# Nanobody mutations at the interface with RsmD

The target is 16S rRNA (guanine(966)-N(2))-methyltransferase RsmD from Eubacteriales.

Target sequence: MRIIAGRSKGRILESIKGRNTRPTSDKVKEALFNIIQGRIPESIVLDIFAGTGNLGLESLSRGANRAIFIDNDIKAVKTIKRNCYNLGYEKQSEIYRNDAARGLTELSKRDILFDIIFMDPPYGRGYEEPLLQLIYDLNILHNDGIIVIEHDSKTVLPIRIAGLYCYDSRKYGGTGVSFYRKE

Starting nanobody sequence, numbered sequentially: QVQLVESGGGSVQAGGSLRLSCAASGTTSELRIFGWFRQAPGKEREGVAALRPGRGYTYYADSVKGRFTVSLDNAKNTVYLQMNSLKPEDTALYYCAATDEPYFRRNIFKVFDYWGQGTQVTVSA

All structures and binding outcomes below are computed, and none has been tested experimentally.

## The CDR1 contact and the CDR3 loop

Relative to the starting nanobody, R32K/F104W is predicted to bind better. In CDR1, R32 only grazes target N65, whereas K32 forms a salt bridge with target E42, as binder R52 now does too. In CDR3, W104 keeps the phenylalanine's backbone hydrogen bond to target L113 and its packing against H142. The added polar contacts or the larger ring may explain the gain, but the two mutations cannot be judged separately. Both are carried forward.

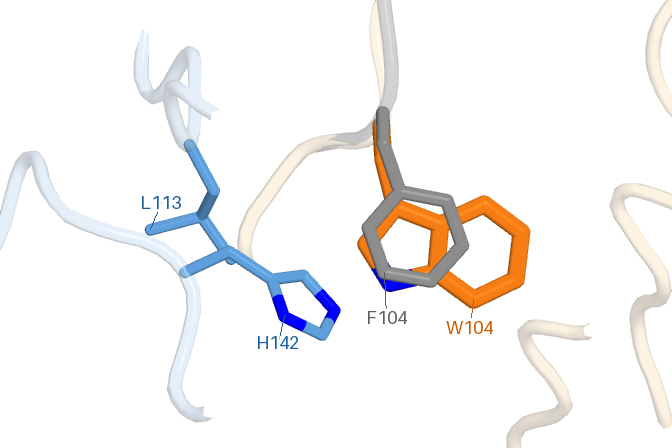
F104W beside target L113 and H142, with the old side chain in gray, the new one in orange and target residues in blue. Dashes in these pictures mark polar contacts in a single prediction; the text counts only contacts that most of the models share.

With P102N/Y103D/R106I in place, predicted binding is far worse than for the best design so far. The original CDR3 residues cover target I44, R66 and I112 and form a salt bridge with D111. The variant has no reliable bound model, so its contacts are unknown. Exchanging largely nonpolar rings for polar groups while removing a paired positive charge plausibly undermines the loop's hold.

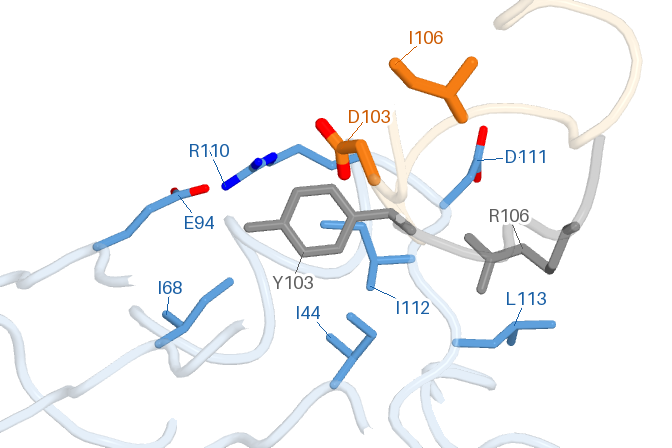
R106I and Y103D, overlaid on the earlier design's pose, near target I44, E94 and D111.

The predicted effect of R105Y in CDR3 is a reduction in binding. R105 donates a hydrogen bond to the backbone of target R110, despite their like charges. Tyrosine lies against target R110, D111 and I112 but lacks that bond, and binder R52 loses its salt bridge to target E42. The hydrogen bond may be worth more than relief from charge repulsion.

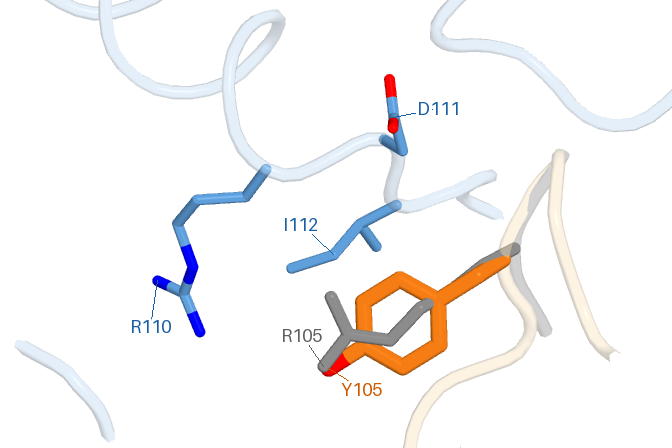
R105Y beside target R110, D111 and I112.

The sequence containing P102W/W104V is expected to bind far more loosely. Binder P102 normally fits against target I44, N65 and R66, while binder W104 rests on target H142. The variant cannot be placed with confidence. Crowding at 102, loss of proline's rigidity or reduced packing at 104 could each contribute.

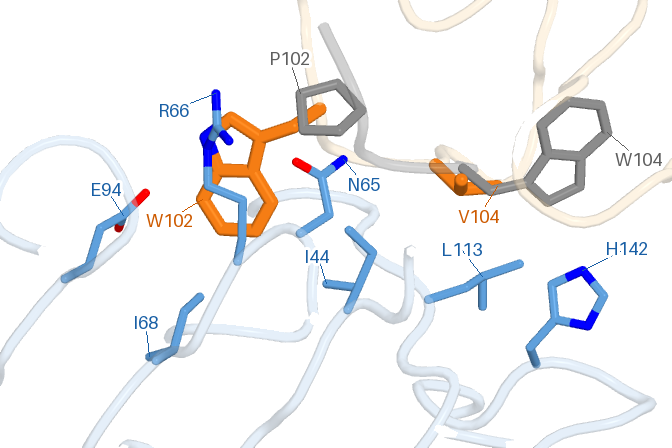
P102W and W104V near target I44, N65, R66 and H142.

Relative to the best design so far, R106K is predicted to bind about the same. Lysine retains the salt bridge and backbone pairing with target D111 and the packing on L113, but gives up hydrogen bonds to the target backbone at S108, L138 and N139. A positive charge on a long aliphatic stem appears sufficient. The mutation is not adopted here.

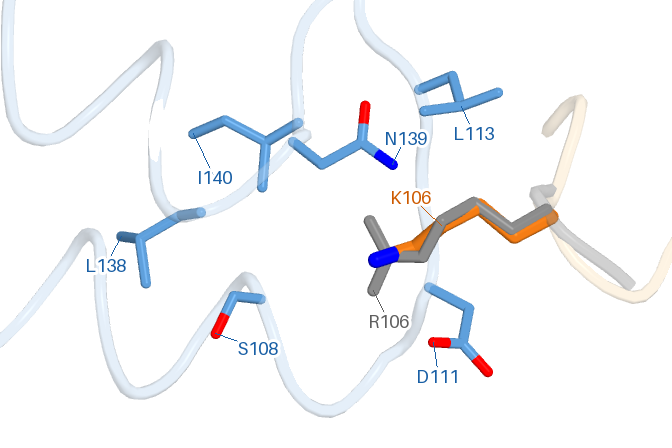
R106K among target S108, D111, L113, L138 and N139.

With I108P in place, the modeled nanobody engages the target better. Neither residue at this CDR3 position makes a lasting target contact, and binder R105 stops packing against target I112, so the contacts do not explain the gain. Proline restricts the backbone and might favor the loop's bound shape. I108P is carried forward.

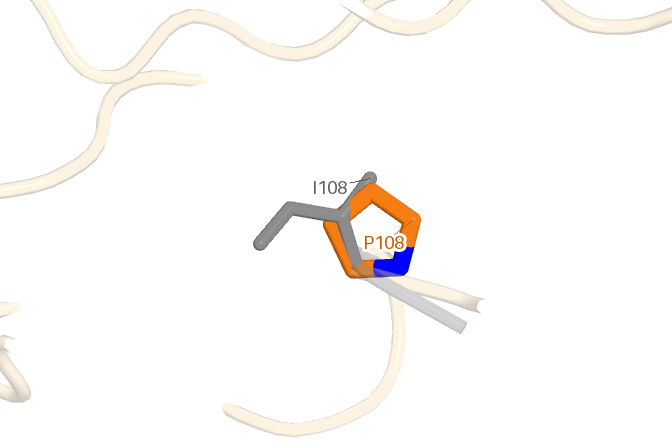
I108P, with no target residue near enough to be drawn.

## Around target E42, D111 and D115

The computed effect of R55T/Y57K/R106Y is a large reduction in binding. In CDR2, R55 hydrogen-bonds to the target backbone at R39 and P41 and pairs with target D115, which also accepts a hydrogen bond from binder Y57. No dependable complex emerges for the variant. Removing a salt-bridging arginine from each of two loops is a likely cause, although the individual effects cannot be separated.

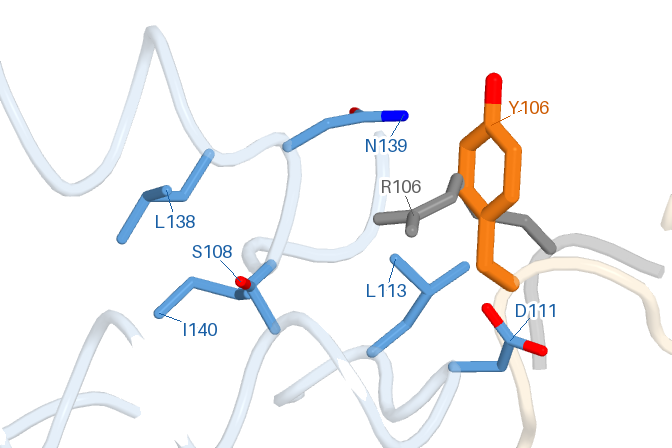
R106Y near target D111, L113 and N139.

The sequence containing Y103V/R106Y is predicted to bind more loosely. V103 still touches target I44, R66 and I112 but, unlike tyrosine, reaches neither I68 nor E94. Binder Y106 keeps only the backbone pairing with target D111, and its neutral ring cannot form the salt bridge. Elsewhere, binder K32 releases target E42. New links from binder R52 to target N65 and from binder E101 to target R66 apparently do not compensate.

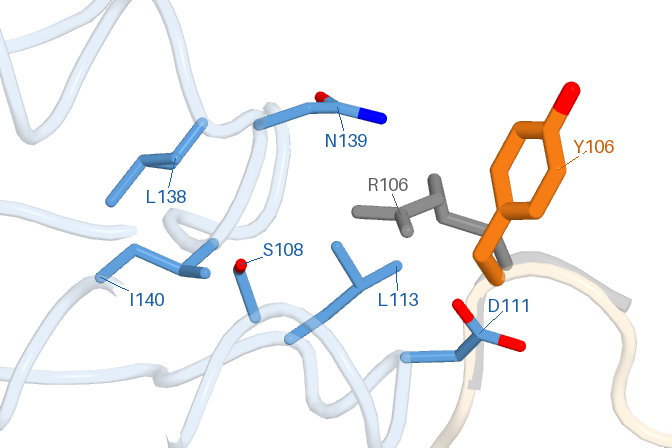
R106Y with target S108, D111, L113 and L138.

Relative to the best design so far, which now carries P108, R106K again has about the same predicted binding. This time lysine reproduces all of arginine's contacts, including the salt bridge with target D111 and hydrogen bonds to the backbone of L138 and N139. The guanidinium group seems dispensable, but with no clear gain the best design is unchanged.

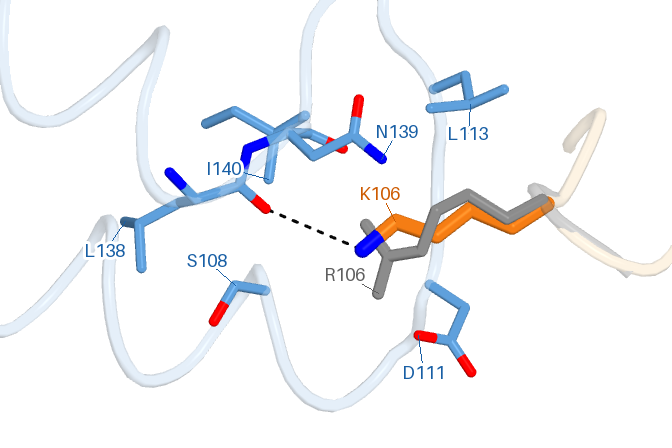
R106K beside target D111, L138 and N139.

With G54I/R106K in place, the target is engaged less well in the prediction. In CDR2, isoleucine presses against target E42, which glycine hardly reaches, and neighboring binder R55 loses contact with target S43. Binder K106 lacks the salt bridge to target D111 and the hydrogen bond to N139. Because R106K alone is neutral, the bulky, branched isoleucine is the likelier cause.

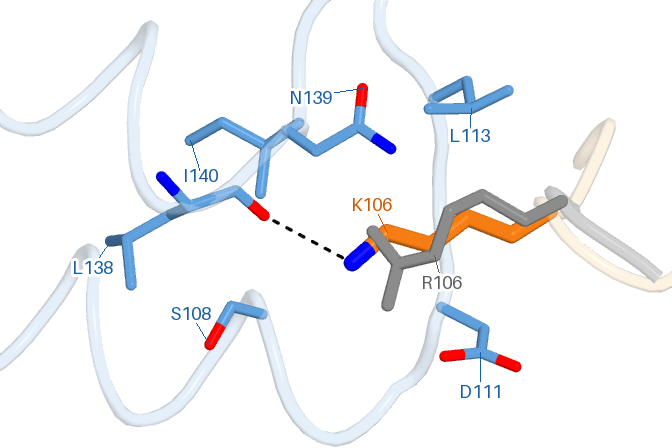
R106K near target D111, L113 and L138.

The modeled effect of R55D/Y103H on binding is a large reduction. The variant yields no trustworthy bound structure, so only the old contacts offer clues. Aspartate puts a negative charge where binder R55 lies against the acidic target residues E42 and D115, probably turning attraction into repulsion. Histidine, smaller and more polar than tyrosine, may also cover target I44, I68 and I112 less well.

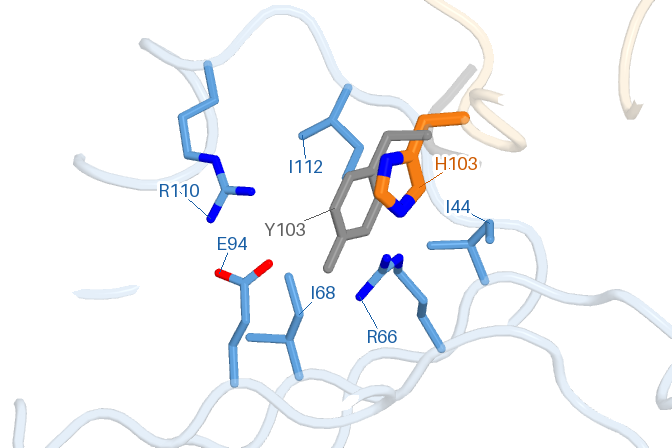
Y103H near target I44, R66, I68, E94 and I112.

The sequence containing K32Q is expected to bind about as tightly as the best design so far. This CDR1 position trades its salt bridge with target E42 for a hydrogen bond with target N65. One polar contact seems able to replace the other, suggesting that a charge is optional here. K32 is retained.

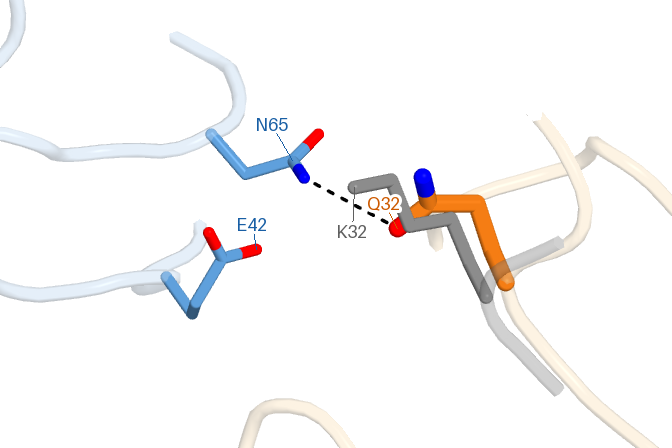
K32Q beside target E42 and N65.

Relative to the best design so far, G54A/E101D/R106K is predicted to bind better. Binder A54 adds packing against target E42, and unlike isoleucine, its small methyl group leaves the contacts of binder R55 intact. Neither acidic residue at CDR3 position 101 touches the target consistently. Binder K106 keeps the salt bridge with target D111 but drops the hydrogen bond to N139. Since R106K alone is neutral, the gain probably involves the alanine, an indirect effect of D101 or the combination. All three mutations are carried forward.

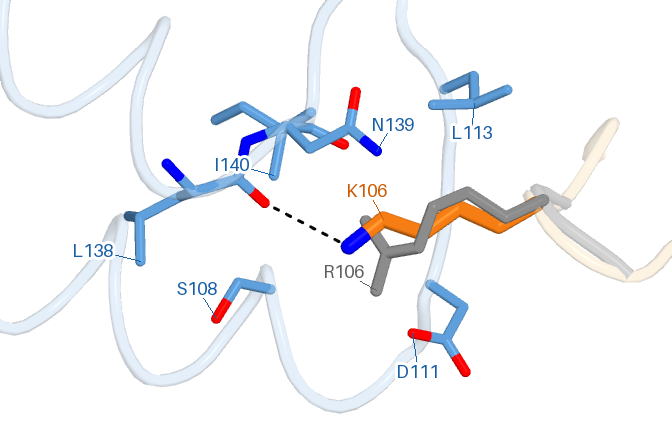
R106K among target D111, L113, L138 and N139.

## Hydrogen bonds and packing in CDR2 and CDR3

With R105P in place, predicted engagement of the target is far worse. Proline still touches target D111 but cannot supply arginine's hydrogen bond to the backbone of target R110. Adjacent binder K106 loses both its backbone pairing and its salt bridge with target D111, gaining only a different hydrogen bond to that residue. Proline probably distorts a stretch of CDR3 that needs to align with the target backbone.

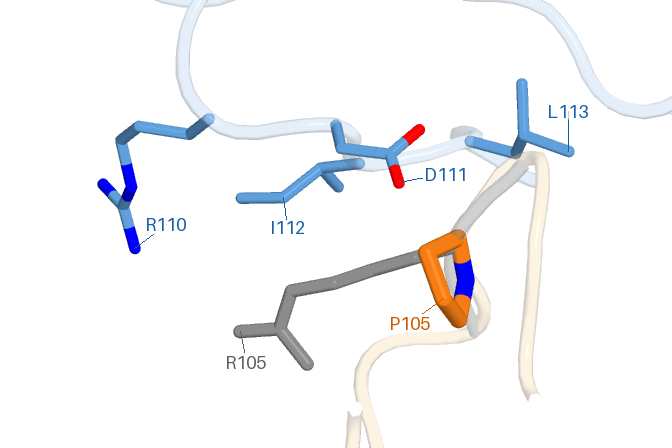
R105P beside target R110, D111, I112 and L113.

The computed effect of R55H/Y57R is a reduction in binding. H55 preserves the hydrogen bonds to the target backbone at R39 and P41 but loses the salt bridge with D115 and the packing on E42. Binder R57 forms salt bridges with target D115 and D144 and a hydrogen bond with H142. These additions may be outweighed by the losses, which extend further: binder R52 gives up its salt bridge to target E42, binder P102 leaves target I44, and binder R105 no longer hydrogen-bonds to target R110.

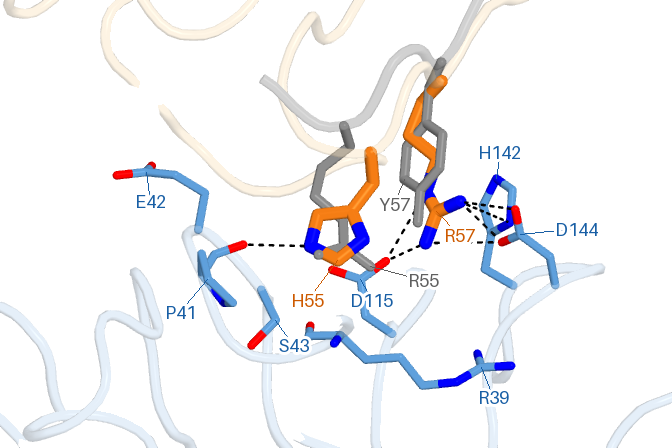
R55H and Y57R near target R39, P41, E42, D115, H142 and D144.

The sequence containing Y103F is predicted to bind with roughly unchanged tightness. Without the hydroxyl group, this CDR3 residue loses its hydrogen bond to target E94 and its contact with I68, but the ring still lies against target I44, R66 and I112. Aromatic packing therefore seems to matter more than the hydrogen bond. Y103 is retained.

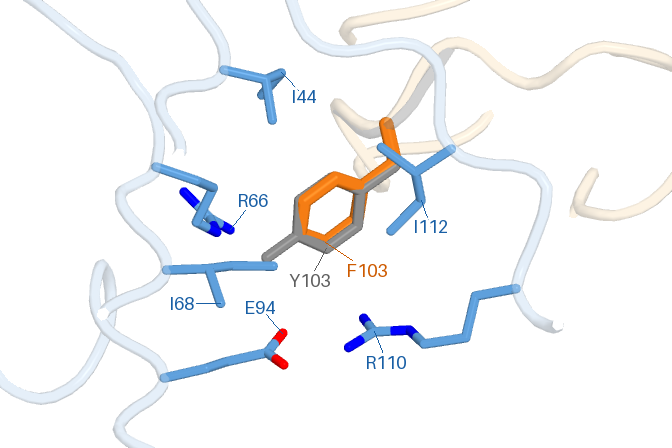
Y103F among target I44, R66, I68, E94 and I112.

Relative to the best design so far, R55G/P102W is expected to bind far worse. G55 keeps none of arginine's contacts, and binder W102 stays against target N65 and R66 but touches Q92 instead of I44. Binder R52 switches from target E42 to D115, and binder K32 also loses its salt bridge with target E42. Disruption of the CDR2 polar network and a poor fit of the large ring could both contribute.

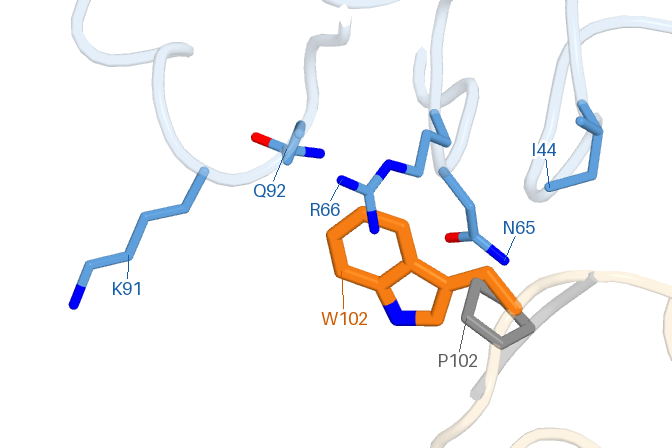
P102W near target I44, N65, R66 and Q92.

With Y57Q in place, the modeled nanobody engages the target less well. Glutamine keeps the hydrogen bond to target D115 and the contact with H142, but no longer packs against D115. Binder K32 and R52 lose their salt bridges with target E42, and binder P102 loses contact with target I44. The tyrosine ring may help seat the nanobody in a way that a flexible polar side chain does not.

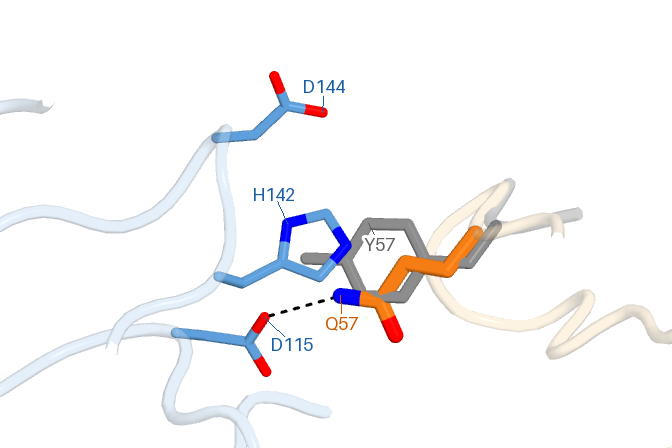
Y57Q beside target D115, H142 and D144.

## The interface as a whole

The best design overall carries R32K/G54A/E101D/F104W/R106K/I108P. It is predicted to bind far better than the starting nanobody, and its interface is modeled with confidence.

Final nanobody sequence: QVQLVESGGGSVQAGGSLRLSCAASGTTSELKIFGWFRQAPGKEREGVAALRPARGYTYYADSVKGRFTVSLDNAKNTVYLQMNSLKPEDTALYYCAATDDPYWRKNPFKVFDYWGQGTQVTVSA

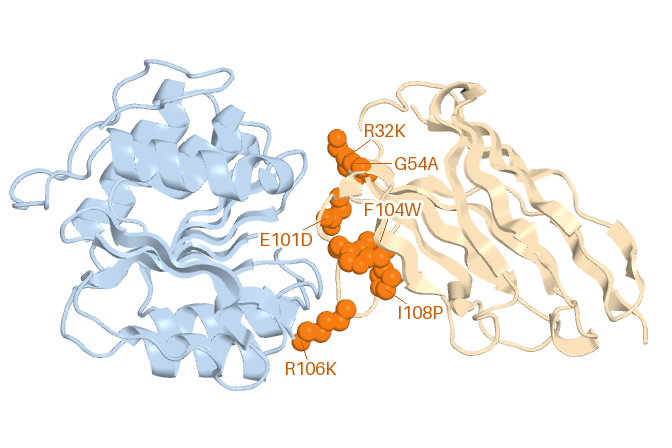
The whole final complex, with the target in pale blue, the nanobody in pale orange and the side chains that differ from the start as orange spheres.

The predictions favor a binder that meets the acidic target residues E42 and D115 with positive charges and hydrogen-bond donors. In CDR2, R52 and R55 supply these, supported by tyrosine at 57 and a small residue such as alanine at 54. In CDR1, either lysine or glutamine suits position 32.

In CDR3, they favor proline at 102 and tyrosine or phenylalanine at 103, covering the target surface around I44, R66 and I112. The binder backbone at 104 and 106 pairs with target L113 and D111, with an aromatic side chain at 104, arginine at 105 and lysine or arginine at 106. Proline at 108 improves predicted binding without a lasting target contact.

The predictions disfavor proline or tyrosine at binder position 105, glutamine at 57 and, probably, a bulky residue at 54. Replacing R55 or P102, or removing the positive charge at 106, also accompanies weaker predicted binding, although that evidence comes only from combined mutations.